User: The target is a DUF7907 domain-containing protein from Microdochium, possibly just one domain of it. Its sequence: MKLAIGAAVSALTTLSLLTHALAAPTPAPDPALAVMAPSTSFNLKLASSDRRVDGKCASTYHTGAGFNDMVVGACDPAAPRSFALNPTDSSKIDYLGFGATTPSQVQAYDGLASYEVWAKVVANAGLSGTEFTYSESEGFLQKGTGLGFLACRWSHYNSWQLFALSREPDGFPLSCARVALKKSF

The starting design is a 66-residue minibinder: MLELEFVFPDGSVKSIPDDVTHEEFDEKLEKLEKELKKAGITKEEFFQQFETSQQKIMNKKNGIKQ

A model of the two together, with the target as the first chain:
């Protein structure tokens, strides 16, 4: 009926109601399908040609109140996901482990200028995160340089530690590996 | 030749070449860590020497002056 009821009569007839199908009924989905919906939080999973670190996950090592170095460890599929893109600035990676009231962002920490090739990656309290871009093939890259990451054996008790590259290296020690960081839900 | 160097309590130095395979490197490192611990080096001291030696290799491979 062209009516259109319209009643609506033209002026008020944005009848988006009948386009309800367009609003894909989230309330009605099969609960099993809803459970399969992707989470907004993720692990940072390492991809590398170096089998010593390939398939592992980034995690944190507490170094002081509000301070974490980022390290490499086993992925725990049962643990809560600790990372998410910031909802108002998707170039930033939030670290969720301090809880909802203490913001934290993944940062290439350039506090030691003597590291011209590399910088520690940290997840400290605050909103000073590094800007990243993301692609499926390369994972996260630093937006300013286009550079990725290394994982190196380091002083945190049998941990590999995560570093961001500050320039493209001509080489690095055998105790390091170039790694991509990818979202793993 | 670039080498990952470690100092024992008696002042002697042992090292691992940085131009071998990953498997050889890991095997030599594991053995050397055990030797250093047996000689009385703490975990903390071992990793501090490790960091220093890694930084030297990184700098040399990238032409960085001190």
């Amino acid at each position: 009926m062209k009516l259109a009821i319209g009643a609506a009569v033209s002026a008020l007839t944005t009848l988006s109601l009948l386009t309800h199908a367009l609003a894909a009924p989230t309330p009605a989905p099969d609960p099993a399908l809803a459970v399969m919906a992707p989470s907004t939080s993720f692990n940072l999973k390492l991809a590398s040609s170096d089998r010593r670190v390939d398939g592992k996950c980034a995690s944190t090592y507490h170094t002081g109140a509000g301070f974490n170095d980022m390290v490499v460890g086993a992925c725990d599929p049962a643990a809560p996901r600790s990372f998410a893109l910031n909802p108002t600035d998707s170039s930033k990676i939030d670290y969720l482990g301090f809880g909802a009231t203490t913001p934290s962002q993944v940062q290439a920490y350039d506090g030691l200028a003597s590291y011209e090739v590399w910088a520690k990656v940290v997840a400290n309290a605050g909103l000073s995160g590094t800007e990243f871009t993301y692609s499926e093939s390369e994972g996260f890259l630093q937006k300013g340089t286009g550079l990725g990451f290394l994982a190196c054996r380091w002083s945190h008790y049998n941990s590999w530690q995560l570093f961001a590259l500050s320039r493209e290296p001509d080489g690095f020690p055998l105790s390091c590996a170039r790694v991509a960081l990818k979202k793993s839900f | 030749m670039l080498e990952l160097e470690f100092v024992f309590p008696d002042g002697s130095v042992k090292s691992i070449p940085d131009d071998v395979t990953h498997e050889e490197f890991d095997e030599k490192l594991e053995k050397l860590e055990k030797e250093l611990k047996k000689a009385g080096i703490t975990k903390e001291e071992f990793f501090q020497q490790f960091e220093t030696s890694q930084q030297k290799i990184m700098n040399k491979k990238n032409g960085i002056k001190q």

What is the site like?

Expert: It combines a target strand carrying Arg153, Trp154 and Ser155 with nearby Trp118 and several loops, including the stretch from Pro169 to Ser175. The binder meets it mainly through two helices. All structures and binding outcomes here are computed predictions, not measurements.

User: In the first trial, would mutating the binder's phenylalanine 25 to threonine and phenylalanine 50 to asparagine be a gain or a loss for binding?

Expert: A large predicted loss. Phe25, in helix 1, lies against target Leu174 and Ser175, while Phe50, in helix 2, meets target Arg153 and Ser175. With small polar replacements, the binder cannot be placed reliably. Lost aromatic packing is a plausible cause, though the two effects cannot be separated. The starting design remains the incumbent, the best so far.

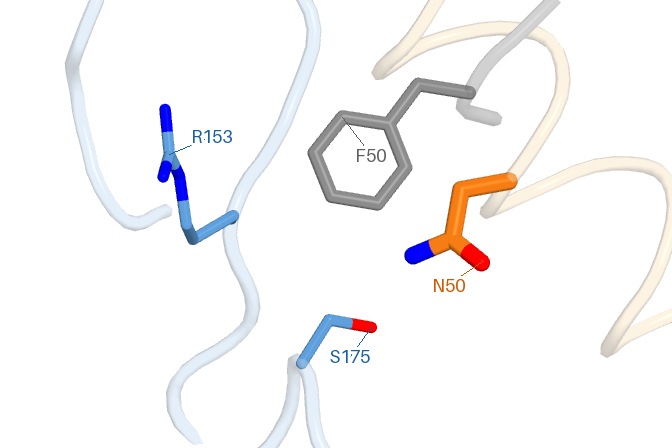
Phenylalanine 50 to asparagine, overlaid on the earlier pose, with the old side chain gray, the new one orange, and target Arg153 and Ser175 blue. These views use one predicted model apiece and draw its polar contacts as dashes; the description keeps to bonds found in a majority of the models.

User: Might a variant with glutamate 51 to glutamine and glutamine 55 to asparagine be expected to bind more poorly?

Expert: No; it is predicted to bind better. In helix 2, Gln51 still touches target Trp154 but gives up glutamate's hydrogen bonds to Trp154 and Ser155. The shorter Asn55 keeps the contact with target Tyr115 and the hydrogen bond to Trp118, with less packing on that ring. Binder Leu29 also eases away from target Arg153. These thinner contacts do not explain the gain. Both mutations carry forward in the new incumbent.

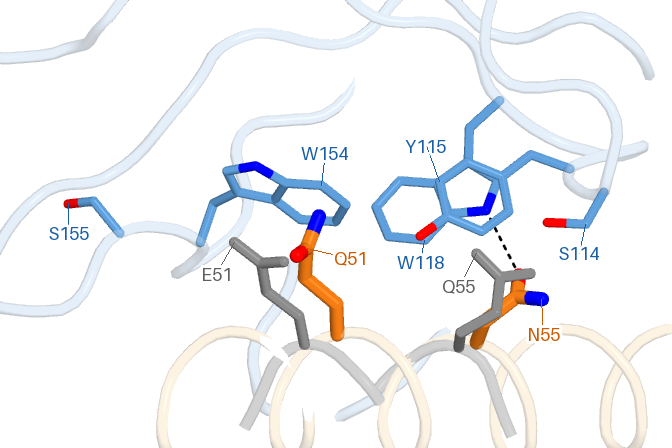
Glutamate 51 to glutamine and glutamine 55 to asparagine, with target Tyr115, Trp118, Trp154 and Ser155.

User: What consequence does glutamine 54 to asparagine have?

Expert: Predicted binding becomes much weaker. From helix 2, Gln54 hydrogen-bonds to target Ser175 and the backbone of Arg153, whereas the variant has no dependable pose. Asparagine offers the same amide on a chain one carbon shorter, which suggests that reach matters here.

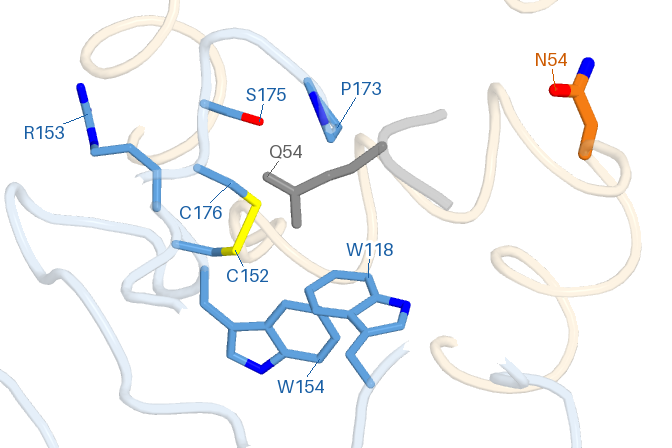
Glutamine 54 to asparagine, overlaid on the earlier pose beside target Arg153, Trp154 and Ser175.

User: Suppose leucine 29 to tyrosine were present. Would this become a poorer binder?

Expert: Yes, a far poorer one in the prediction. Leu29, in helix 1, only grazes target Arg153. Tyrosine instead meets target Thr102 and Pro103, and the binder shifts. Its Phe25 leaves target Leu174, its Asp26 loses a salt bridge to Arg52, and its Asn62 loses a backbone hydrogen bond to Arg167. The larger ring seems to find new contacts at the expense of established ones.

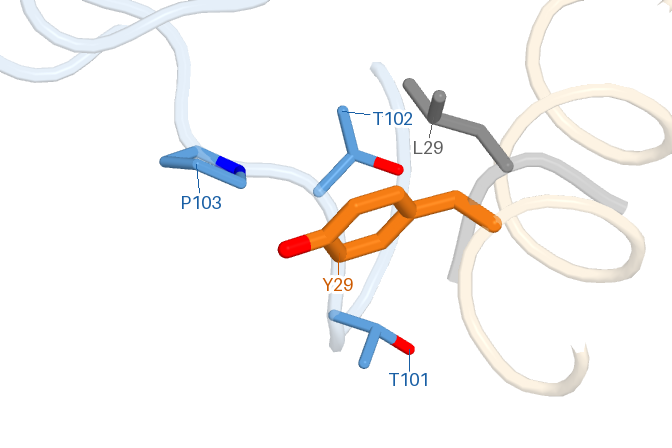
Leucine 29 to tyrosine near target Thr102 and Pro103, with the old binder overlaid on the new pose.

User: Is binding gained or reduced with phenylalanine 47 to glutamate?

Expert: Gained, as modelled. Phe47, in helix 2, rests on target Trp154 and Ser155. Glutamate keeps the Ser155 contact and hydrogen-bonds to the backbone of target His156 and Tyr157, a loop whose amides probably suit a carboxylate better than a ring. Binder Glu33 and Gln51 also gain hydrogen bonds to target Asn158 and Ser155 respectively, and binder Asn55 settles against Trp118. Glu47 joins the incumbent.

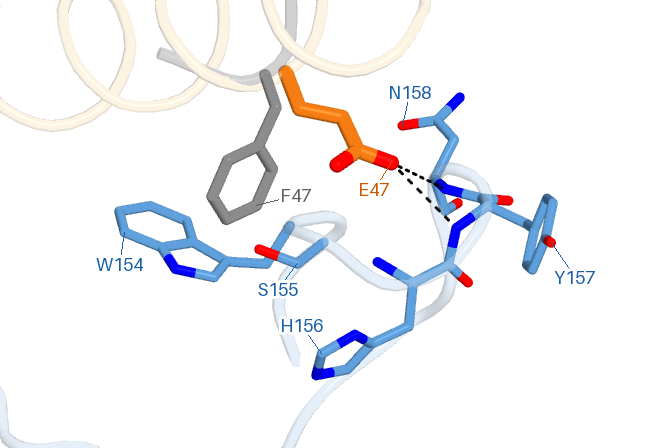
Phenylalanine 47 to glutamate, with target Trp154, Ser155, His156 and Tyr157.

User: Would phenylalanine 25 to glutamate with glutamate 47 to tryptophan be a gain or a loss?

Expert: A large computed loss, with no trustworthy placement of the binder. One mutation puts a charge where Phe25 covers the target's nonpolar Leu174. The other removes the carboxylate that bonds to the target backbone at His156 and Tyr157. Either or both could be responsible.

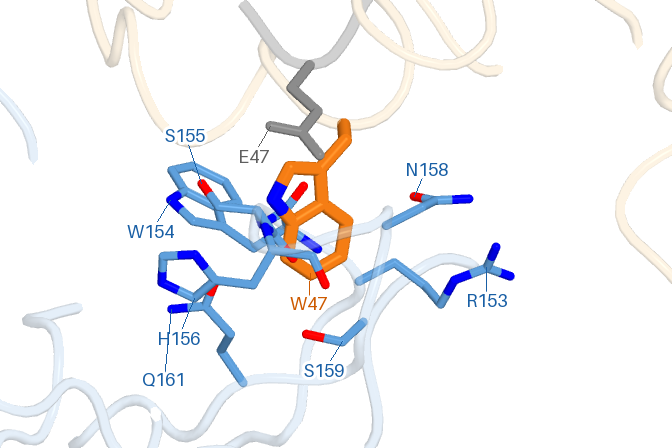
Glutamate 47 to tryptophan, overlaid on the earlier pose beside target Trp154, Ser155 and His156.

User: Might the phenylalanine 50 to valine variant bind more poorly?

Expert: Yes, much poorer binding is expected. The incumbent's Phe50 spans target Arg153, Asn158 and Ser175, while valine merely brushes Arg153 and Trp154. Binder Asn55 also loses its hold on target Trp118, and binder Asp18 its contact with Pro173. Being hydrophobic is apparently insufficient here without the ring's size.

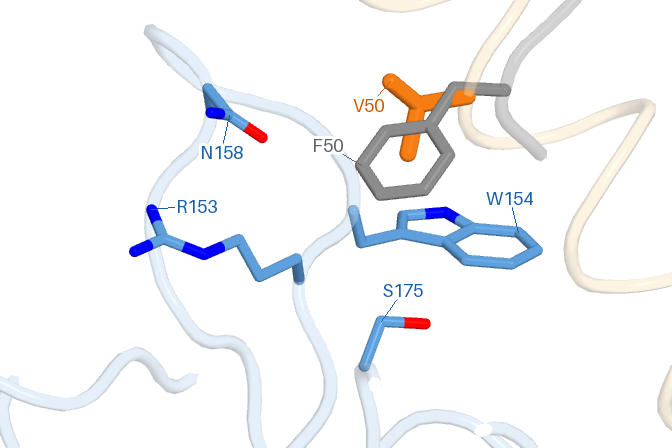
Phenylalanine 50 to valine, with target Arg153, Trp154, Asn158 and Ser175.

User: What follows from glutamine 54 to arginine together with asparagine 62 to serine?

Expert: Modelled binding becomes much weaker, and the pose is uncertain. Arginine brings bulk and charge to where Gln54 bonds with target Arg153 and Ser175. Further along helix 2, serine removes the Asn62 amide that bonds to the backbone of target Asp170 and Gly171. This trial alone cannot apportion the loss.

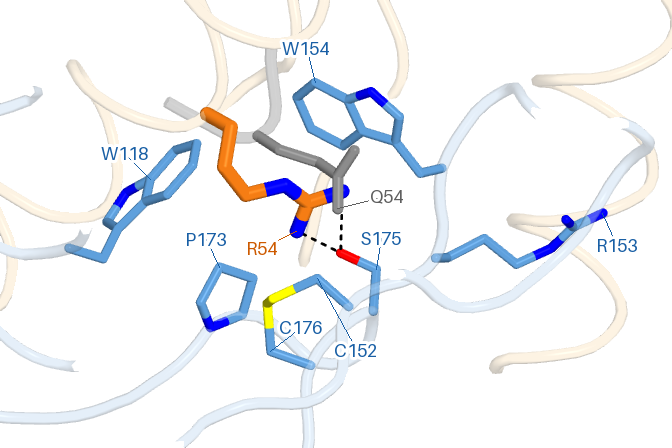
Glutamine 54 to arginine, with target Trp118, Arg153, Trp154 and Ser175.

User: Suppose phenylalanine 25 to histidine and glutamate 33 to aspartate were present. Would the binder be poorer?

Expert: Yes, it is predicted to be far poorer, and no convincing bound arrangement emerges. Both positions are in helix 1. Histidine is a more polar partner for target Leu174, and aspartate may be too short to keep Glu33's hydrogen bond to target Asn158.

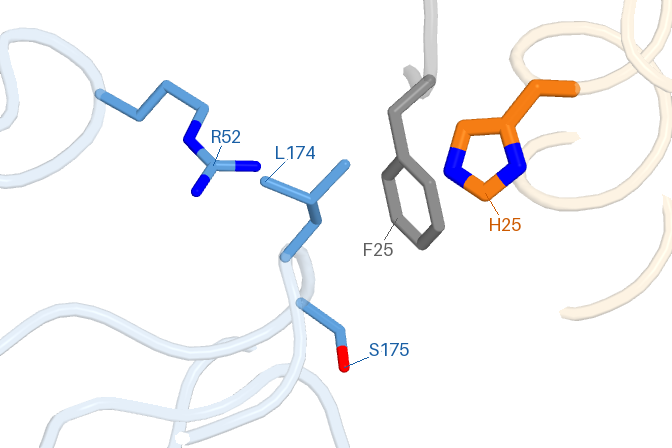
Phenylalanine 25 to histidine, overlaid on the earlier pose beside target Arg52, Leu174 and Ser175.

User: Is binding gained or reduced when phenylalanine 25 to histidine comes with glutamate 47 to valine?

Expert: Greatly reduced, by prediction. His25 touches target Leu174 but no longer Ser175. Val47 stays against target Ser155, but its side chain cannot hydrogen-bond to the neighboring loop. Binder Phe50 and Gln54 also lose packing against Ser175. Both mutations remove contacts, so the loss cannot be assigned to just one.

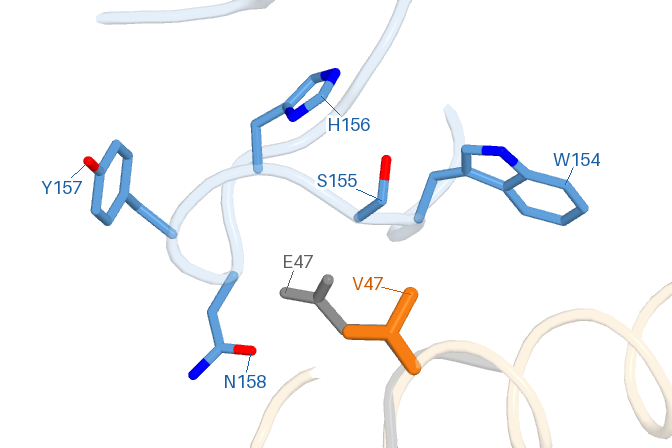
Glutamate 47 to valine, with target Ser155, His156 and Tyr157.

User: Would asparagine 62 to serine alone be a gain or a loss?

Expert: A predicted loss. Asn62 touches target Val117 and Pro169 and forms hydrogen bonds with Arg167, Asp170 and Gly171. Serine retains only Val117, probably for lack of reach. Binder Met58 and Lys61 pick up contacts nearby, but binder Asp18 lets go of target Pro173 and Leu174. The drop is smaller than when Arg54 accompanies this mutation, suggesting that the arginine does harm of its own.

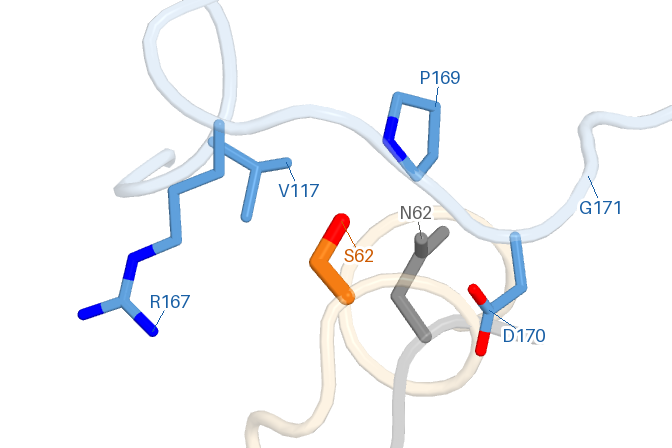
Asparagine 62 to serine, with target Val117, Arg167, Pro169, Asp170 and Gly171.

User: Might lysine 61 to tyrosine be expected to weaken binding?

Expert: Yes, far weaker binding is expected. Lys61, in helix 2, lies along target Gly171 and Phe172 and hydrogen-bonds to the Phe172 backbone. Tyrosine adds contact with target Pro173 but loses that bond. Hydrogen bonds from binder Glu33 to target Asn158 and from binder Glu47 to His156 also disappear. The extra packing seems a poor trade for these polar links.

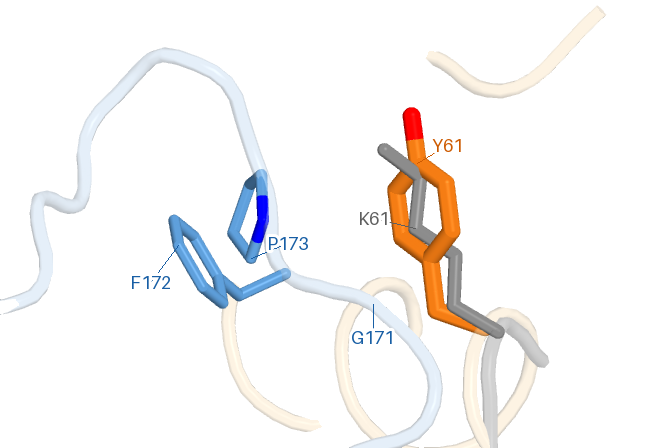
Lysine 61 to tyrosine, with target Gly171, Phe172 and Pro173.

User: What consequence do histidine 22 to tyrosine and glutamine 51 to methionine have?

Expert: Computed binding becomes weaker. In helix 1, His22 touches target Arg52; tyrosine also reaches Leu174 and hydrogen-bonds to Asp50. Met51 lies against target Trp154 and Ser155 without glutamine's hydrogen bond to Ser155. Meanwhile, binder Asp26 loses its salt bridge to Arg52, and binder Phe50 and Gln54 lose packing against target Ser175. Those losses may outweigh the additions, though neither mutation is tested alone.

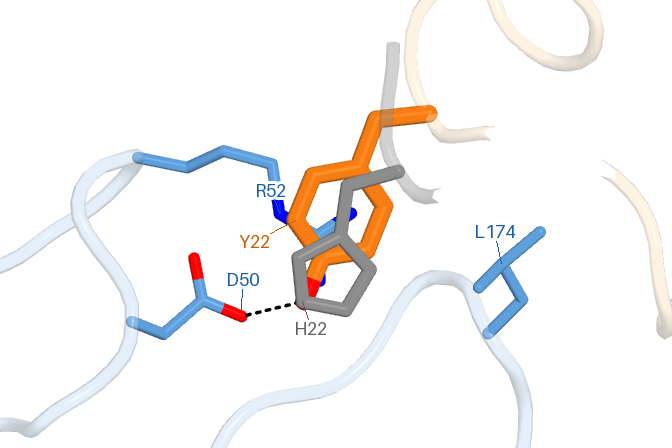
Histidine 22 to tyrosine, with target Asp50, Arg52 and Leu174.

User: Suppose methionine 58 to leucine were present. Would that make a poorer binder?

Expert: Yes, a poorer one, as modelled. From helix 2, either side chain sits among target Val117, Trp118, Phe172 and Pro173. With leucine, however, binder Asn55 and Glu33 lose their hydrogen bonds to target Trp118 and Asn158. A branched side chain may fit this hydrophobic patch less easily than flexible methionine.

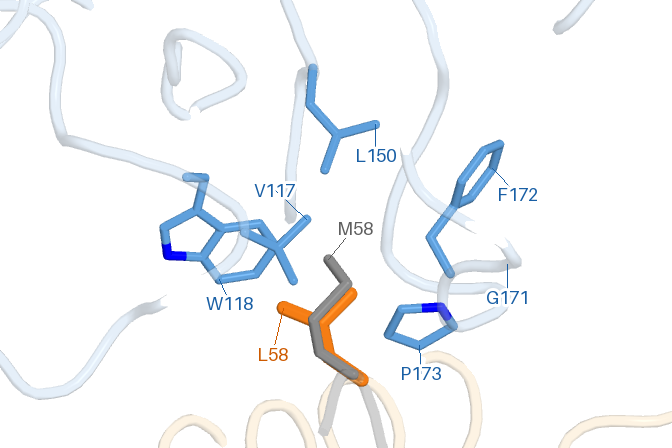
Methionine 58 to leucine, with target Val117, Trp118, Phe172 and Pro173.

User: Is binding gained or reduced with methionine 58 to glutamine and isoleucine 64 to leucine?

Expert: Sharply reduced in the prediction, which yields no reliable pose. Glutamine puts a polar amide into Met58's hydrophobic surroundings, a plausible penalty. But Ile64, in a binder loop, touches target Glu116 and Arg167, and reshaping it could also contribute.

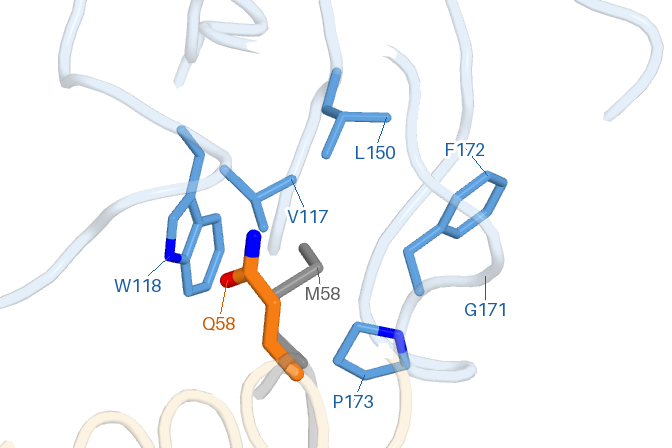
Methionine 58 to glutamine, overlaid on the earlier pose beside target Val117, Trp118, Phe172 and Pro173.

User: Which design is best overall?

Expert: The incumbent carrying phenylalanine 47 to glutamate, glutamate 51 to glutamine and glutamine 55 to asparagine. It is predicted to bind better than the start, with a confidently modelled interface. Its sequence: MLELEFVFPDGSVKSIPDDVTHEEFDEKLEKLEKELKKAGITKEEFEQQFQTSQNKIMNKKNGIKQ

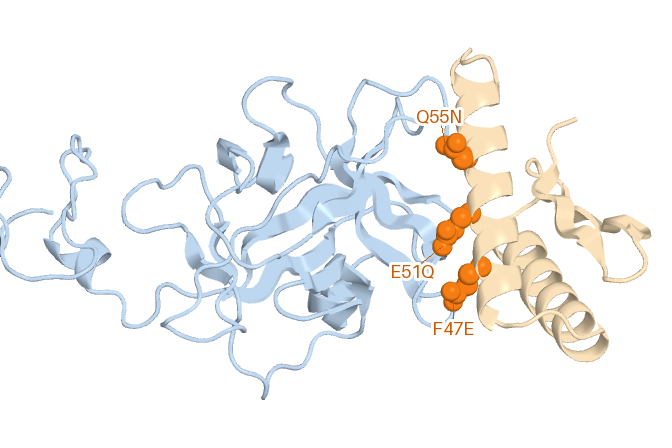
The whole final complex, with the target pale blue, the binder pale orange, and side chains that differ from the start as orange spheres.

User: What does this target want from a binder?

Expert: The predictions favor a large ring at binder position 50, against target Arg153 and Ser175, and flexible, nonpolar methionine at 58, by target Trp118 and Phe172. Phenylalanine also appears useful at binder position 25, over target Leu174, though it is never mutated alone.

Around that packing, they favor polar side chains that reach the target's backbone: binder Glu47 to His156 and Tyr157, Gln54 to Arg153, Lys61 to Phe172, and Asn62 to Asp170 and Gly171. Binder Gln51 and Asn55 are favored as a pair.

They disfavor shortening binder residues 50, 54 or 62, placing leucine at 58, or introducing tyrosine at 29 or 61, where new packing comes with the loss of existing polar contacts.